Q: What surface does this antibody Fv cover on its target, a bacterial DM2 domain-containing protein?

The target sequence: MAAKKAAAKKAPAAKKAPAAKTRKPNASFMKEMTPSAALAEIVGNKPLPRTEVVKKLWAYIKKNNLQDAKNKRQINADDKLKPIFGGKKNVTMFEMTSLVNKQLS

The starting antibody: VH: EVQLVQSGAEVKKPGASVKVSCKASGYSFTFNAFHWVRQAPGQGLEWIGGIVPVADAAIYRRKFQGRVTMTADTSTSTVYMELSSLRSEDTAVYYCARYTTIDSIYWGQGTLVTVSS VL: DVQVTQSPSSLSASVGDRVTITCRSSQSSSNSGGKIFNSWYLHKPGKAPQLLIYEASKRASGVPDRFSGSGSGTDFTLTISSLQPEDFATYYCMQLANDDFTFGQGTKVEIK

A model of the two together, with the target as the first chain:
């Protein structure tokens, strides 16, 4: 009594539905940007991502004690930051990120 | 990938406080700005305040000054917003948002806070 | 305090229409260097807000070309050149001044 091998028609594995639930990577987030001459005085002239610019900028601010001791939300310009701040003596931490972005291309 | 996951819905009585959490994934938590925005039923978007963890500083909208506190815990990559002296008009969906740059923003899923007698 | 007023508060439109929304601020939102921090957001019920325009005129990543922004000083405009079915939503302008972000009251764009 020979058992016939039934050809099992294997259903195609259902492809996992695309994960539309996560946001697409932001290309500008990962793109290397070129600092202006003014910003390069602080972060170097090598192209780098915006997140690295912000990190290097905060390192410079902390090292040079540019965060105001009494009002921590305020950043006081030194000679290198003043051109980036558009000539202002100080800006807030929220304004700073916007102003630095104008120094990248 | 950057994600923001907020704590679950809350039901509170007037006069109580609520603390909403927002856990961020990915690098650069410390150097990003985190903002809180709410929407009451039938109303528009309203900014509450924001924090930059590395600055150890927060800025609050004037109308919330004295009632809101924002904090960050870098060890867990979590920001918090605590709103005290709750009133019925504080009933809203509360969103956290993370700025990685000014041209990109990531939002949490929102947290419903209901203030009712 | 900064007040930001959008016009109109609501409008009805058909697919393919050109839609223009204006935003006026009680104070200039200029940052250092004279440039304006003005942004536009799209918001649908049950969804998080979506950034459309930043720095008055720049499209955020992934935003279709039909969205454009313009303006300076206290007056800003969002234009949708050809309205699509997914564009029916509430639109908000937002400005940064004195460390305070201020949203306009919103403009609801409804299907005609």
């Amino acid at each position: 009594m020979a058992a016939k091998k039934a050809a099992a028609k294997k259903a195609p594995a259902a492809k996992k539905a695309p994960a539309a639930k996560t946001r697409k990577p932001n290309a500008s987030f990962m793109k290397e940007m070129t600092p202006s001459a003014a910003l390069a005085e602080i972060v170097g002239n090598k192209p780098l991502p915006r997140t690295e610019v912000v990190k290097k900028l905060w390192a410079y601010i902390k090292k040079n004690n540019l965060q105001d001791a009494k009002n921590k939300r305020q950043i006081n310009a030194d000679d290198k930051l003043k051109p980036i701040f558009g000539g202002k003596k100080n800006v807030t931490m929220f304004e700073m990120t916007s102003l630095v972005n104008k120094q990248l291309s | 990938e950057v994600q923001l996951v907020q704590s679950g819905a809350e039901v509170k009585k007037p006069g109580a406080s609520v603390k909403v959490s927002c856990k961020a994934s990915g690098y650069s938590f410390t150097f990003n700005a985190f903002h809180w925005v709410r929407q009451a039923p039938g109303q528009g978007l309203e900014w509450i305040g924001g924090i930059v963890p590395v600055a150890d500083a927060a800025i609050y909208r004037r109308k919330f000054q004295g009632r809101v506190t924002m904090t960050a815990d870098t060890s867990t990559s979590t920001v918090y917003m605590e709103l005290s002296s709750l009133r019925s008009e504080d009933t809203a969906v509360y969103y956290c948002a993370r700025y990685t740059t000014i041209d990109s923003i990531y939002w949490g899923q929102g947290t419903l806070v209901t203030v009712s007698s | 305090d900064v007040q930001v007023t959008q016009s109109p508060s609501s409008l009805s439109a058909s697919v393919g229409d050109r839609v223009t929304i204006t935003c006026r601020s009680s104070q200039s939102s200029s940052n250092s260097g004279g440039k304006i921090f003005n942004s536009w957001y799209l918001h649908k019920p049950g969804k998080a807000p979506q950034l459309l325009i930043y720095e008055a005129s720049k499209r955020a990543s992934g935003v279709p070309d039909r969205f454009s922004g313009s303006g300076s000083g206290t007056d800003f405009t969002l234009t949708i050149s050809s309205l699509q079915p997914e564009d029916f939503a509430t639109y908000y302008c937002m400005q940064l001044a004195n460390d305070d972000f201020t949203f306009g009251q919103g403009t609801k764009v409804e299907i005609k």

A: A largely helical one. Heavy-chain loops lie against target Trp58, Met93 and Phe94, while light-chain loops reach target Thr92, Ser98 and Lys102. Every structure and binding change here comes from a model's assessment of the interface, not from measurement. Numbering is sequential along each chain.

Q: What comes of the first round, heavy-chain Gly50 to Asp with light-chain Ser32 to Lys?

A: Computed binding goes down. Asp50 forms a salt bridge with target Arg73, but light-chain position 32 loses its packing against target Lys88, and the antibody sits differently. Neither replacement can be blamed alone.

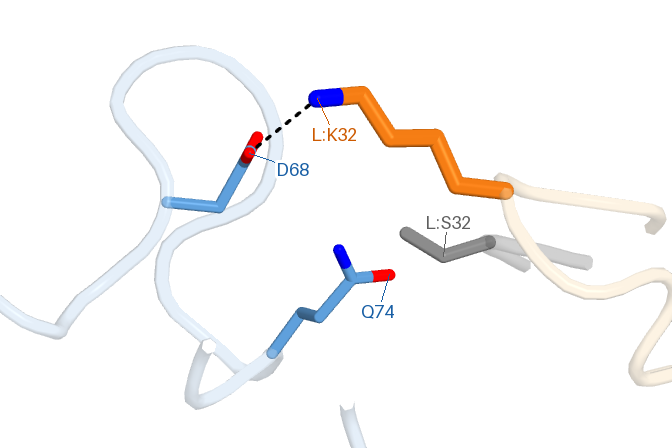
Light-chain Ser32 to Lys near target Asp68 and Gln74, with the old side chain gray, the new orange and target residues blue. These views use one predicted model apiece and draw its polar contacts as dashes; the discussion ignores those that don't recur across predictions.

Q: And heavy-chain Ala55 to Leu with heavy-chain Ser104 to Pro?

A: The pair ranks lower than the start. Ala55, in CDR-H2, rests on target Trp58 and hydrogen-bonds through its backbone to target Gln67. In a different pose, leucine meets target Val54, Met93 and Thr97 instead. Position 104 makes no lasting contact either way.

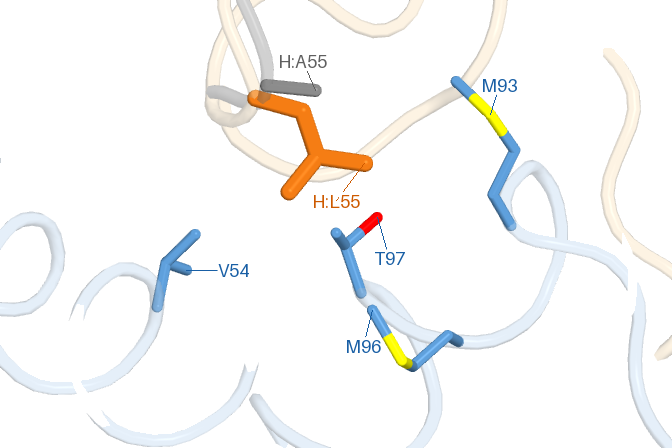
Heavy-chain Ala55 to Leu, overlaid in the new pose, with target Val54, Met93 and Thr97.

Q: What about heavy-chain Thr100 to Ile?

A: It is predicted to bind more tightly and becomes the running best. This CDR-H3 threonine only grazes target Thr51, whereas isoleucine packs against target Phe29, Arg50 and Thr51, suggesting that the patch suits a larger nonpolar group. As the pose shifts, light-chain Asp99 also leaves the like-charged target Glu95 and pairs with target Arg73.

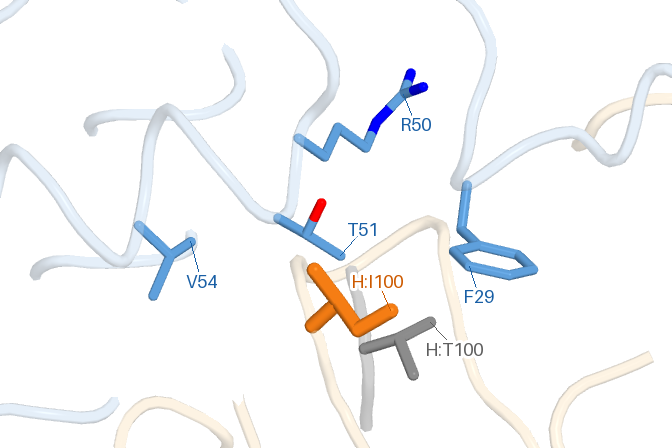
Heavy-chain Thr100 to Ile with target Phe29, Arg50, Thr51 and Val54.

Q: How do heavy-chain Val52 to Met and Ala55 to Ser fare?

A: Predicted binding is far weaker. Methionine keeps valine's target partners, Trp58, Met93 and Phe94, but Ser55 lacks the backbone bond to target Gln67, and heavy-chain Asp56 loses its salt bridge to target Lys72. Together the replacements may unseat CDR-H2.

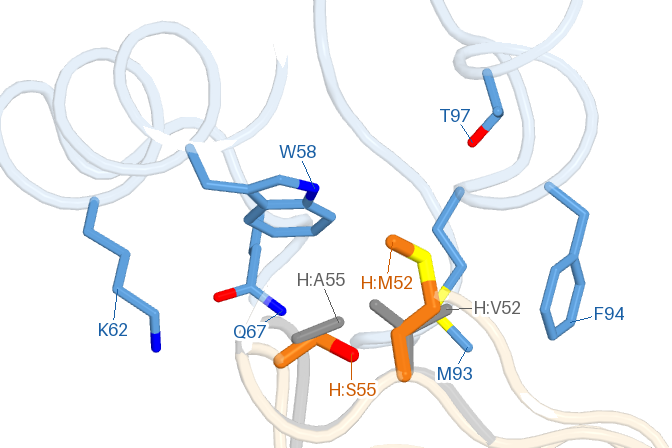
Heavy-chain Val52 to Met and Ala55 to Ser, overlaid in the new pose, with target Trp58, Gln67, Met93 and Phe94.

Q: And heavy-chain Val54 to Ile with heavy-chain Ala55 to Leu?

A: This ranks far lower. Leucine adds packing against target Gln67, Ile75 and Met93, but the antibody shifts and Ile54 lacks valine's backbone hydrogen bond to target Lys62. Two enlarged neighbours may crowd the loop.

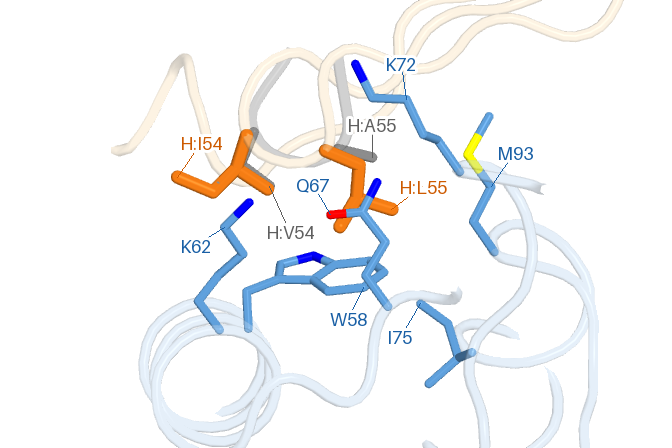
Heavy-chain Val54 to Ile and Ala55 to Leu with target Trp58, Lys62, Gln67 and Ile75.

Q: What does heavy-chain Val54 to Ile do alone?

A: Computed binding is essentially unchanged, so valine stays. Isoleucine keeps the contact with target Trp58 and the bond to target Lys62, and now packs against that lysine too. The extra carbon seems merely tolerated.

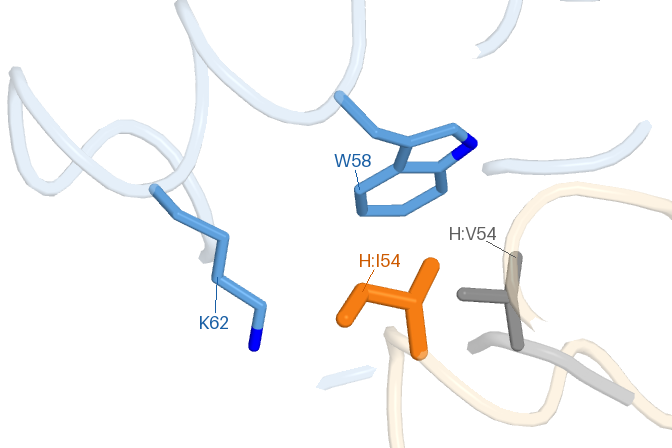
Heavy-chain Val54 to Ile with target Trp58 and Lys62.

Q: And heavy-chain Ala55 to Leu alone?

A: It is predicted to bind more weakly. Leucine retains alanine's interactions and adds packing against target Gln67, Ile75 and Met93, so the contacts do not explain the drop. The loss is larger alongside heavy-chain Ile54, which suggests limited room.

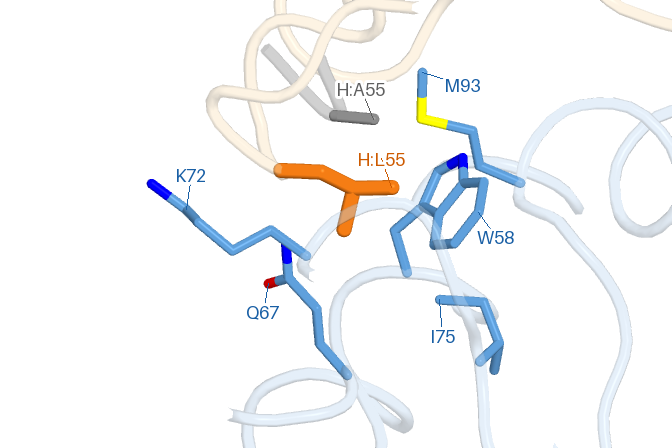
Heavy-chain Ala55 to Leu with target Trp58, Gln67, Ile75 and Met93.

Q: What happens with heavy-chain His35 to Asp?

A: Computed binding goes down sharply. Histidine, in CDR-H1, lies against target Phe94. The variant cannot be placed reliably, so its contacts are unknown, but burying a negative charge beside that ring is probably costly.

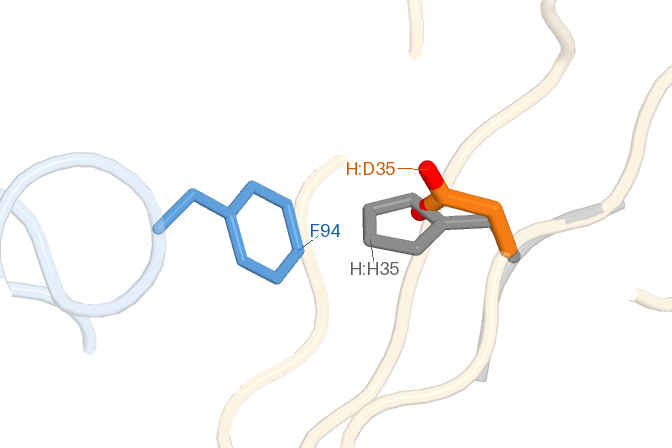
Heavy-chain His35 to Asp, laid onto the earlier pose, with target Phe94.

Q: How about heavy-chain Gly50 to Pro with light-chain Phe101 to Ile?

A: That round ranks far lower, again without a dependable pose. Gly50 brushes target Phe94, and light-chain Phe101 packs against it. Proline may distort the backbone, and isoleucine removes an aromatic partner, but their effects cannot be separated.

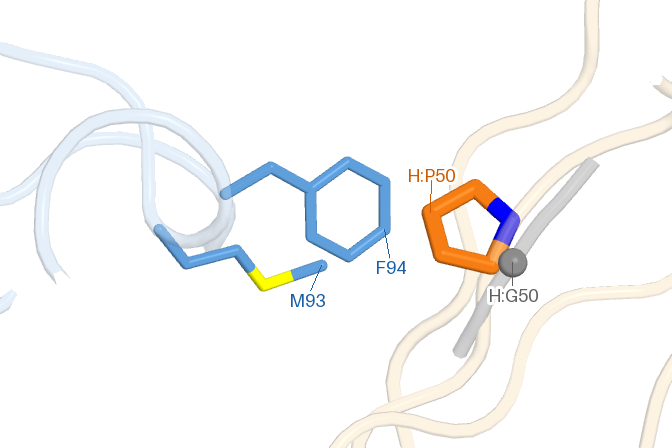
Heavy-chain Gly50 to Pro, laid onto the earlier pose, with target Met93 and Phe94.

Q: And heavy-chain Ala55 to Leu with light-chain Leu96 to Tyr?

A: Predicted binding is much weaker. In a different pose, light-chain position 96 trades target Phe94 and Glu95 for Gln74 and Thr92, while Leu55 lacks the bond to target Gln67. The combined bulk may not fit the earlier arrangement.

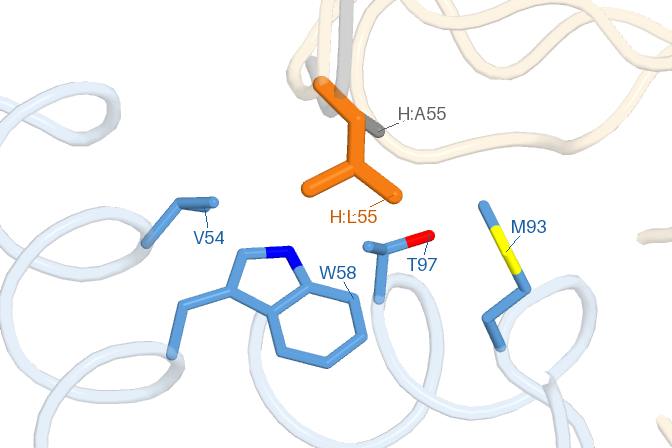
Heavy-chain Ala55 to Leu, overlaid in the new pose, with target Val54, Trp58, Met93 and Thr97.

Q: What of heavy-chain Phe31 to Trp with light-chain Gly33 to Trp?

A: Computed binding goes up, and both join Ile100 in the running best. Trp31 keeps target Lys55 and Trp58 and adds target Val54. In CDR-L1, where glycine hardly reaches the surface, Trp33 covers target Gly86, Lys88 and Leu99. Broader rings plausibly bury more surface, though either replacement could account for the gain.

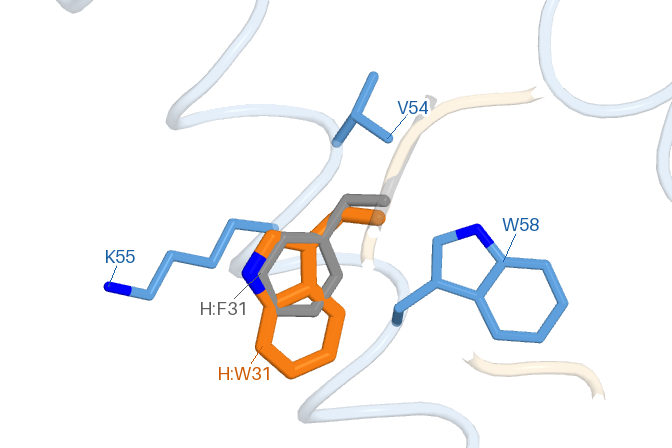
Heavy-chain Phe31 to Trp with target Val54, Lys55 and Trp58.

Q: And heavy-chain Val54 to Ile with heavy-chain Ser104 to Pro?

A: It ranks about level, and neither is kept. Isoleucine again adds packing against target Lys62, while proline gives up serine's faint touch on target Arg50. Gains and losses elsewhere may cancel.

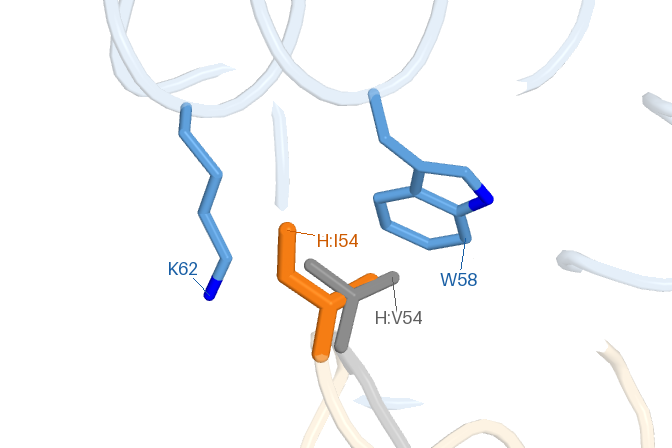
Heavy-chain Val54 to Ile beside target Trp58 and Lys62.

Q: What follows from light-chain Gly34 to Arg and Asn98 to Gly?

A: Predicted binding is stronger, and both carry forward. Position 34 has no stable contact before or after. Asn98, in CDR-L3, only skims target Glu95, whereas glycine's backbone hydrogen-bonds to target Thr92 and Glu95, perhaps because it can approach more closely. Heavy-chain Ile102 also gains a backbone bond to target Thr97. The contacts point to Gly98, but no variant isolates it.

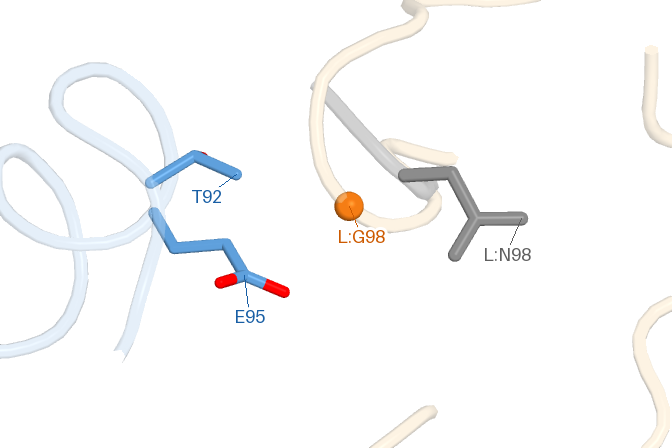
Light-chain Asn98 to Gly with target Thr92 and Glu95.

Q: How does heavy-chain Ala55 to Gln do?

A: It ranks lower than the running best. Glutamine touches target Trp58, Gln67 and Met93 but loses alanine's backbone bond to Gln67, and heavy-chain Asp56 loses its own to target Lys72. Again, a larger side chain seems a poor fit.

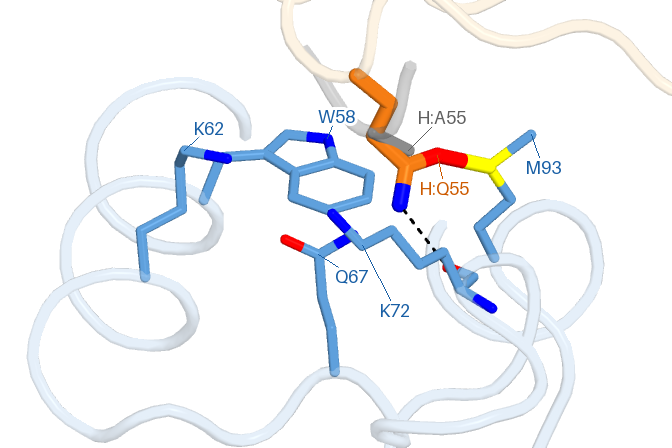
Heavy-chain Ala55 to Gln with target Trp58, Gln67, Lys72 and Met93.

Q: And heavy-chain Ile100 to Asp?

A: It is predicted to bind more weakly. Isoleucine nestles among target Phe29, Arg50, Thr51 and Val54, while aspartate holds no steady contact. Despite the arginine, this patch appears to prefer nonpolar packing to an opposite charge.

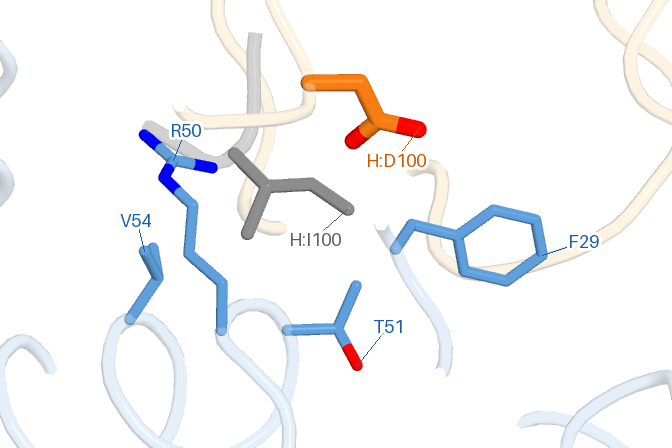
Heavy-chain Ile100 to Asp with target Phe29, Arg50, Thr51 and Val54.

Q: Which design leads overall?

A: The one with heavy-chain Trp31 and Ile100 and light-chain Trp33, Arg34 and Gly98. It ranks far higher than the start, with a confidently predicted interface.

Its sequence: VH: EVQLVQSGAEVKKPGASVKVSCKASGYSFTWNAFHWVRQAPGQGLEWIGGIVPVADAAIYRRKFQGRVTMTADTSTSTVYMELSSLRSEDTAVYYCARYITIDSIYWGQGTLVTVSS VL: DVQVTQSPSSLSASVGDRVTITCRSSQSSSNSWRKIFNSWYLHKPGKAPQLLIYEASKRASGVPDRFSGSGSGTDFTLTISSLQPEDFATYYCMQLAGDDFTFGQGTKVEIK

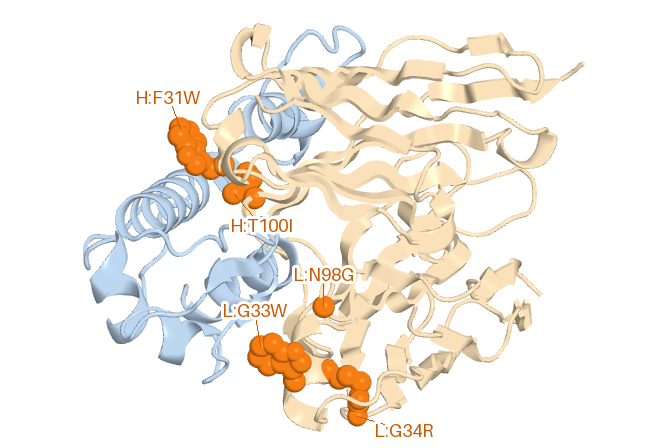
The final complex, with the target pale blue, the antibody pale orange and side chains that differ from the start as orange spheres.

Q: What does this target want from a binder?

A: The predictions favor nonpolar and aromatic cover for its exposed rings: heavy-chain Ile100 at target Phe29, heavy-chain Trp31 and Val52 at target Trp58, and heavy-chain His35 with light-chain Leu96 and Phe101 around target Phe94. They favor a compact CDR-H2, with valine or isoleucine at 54 and alanine at 55, whose backbones bond to target Lys62 and Gln67. Light-chain Trp33 over target Leu99 and light-chain Gly98 beside target Glu95 also look useful, though each is supported only as part of a pair. Acidic antibody side chains complete the interface by pairing with target Arg50, Lys72, Arg73 and Lys102.

The predictions disfavor aspartate at heavy-chain 35 or 100, larger residues at heavy-chain 55, and both combinations that replace heavy-chain Gly50. Extra contacts alone do not ensure stronger predicted binding.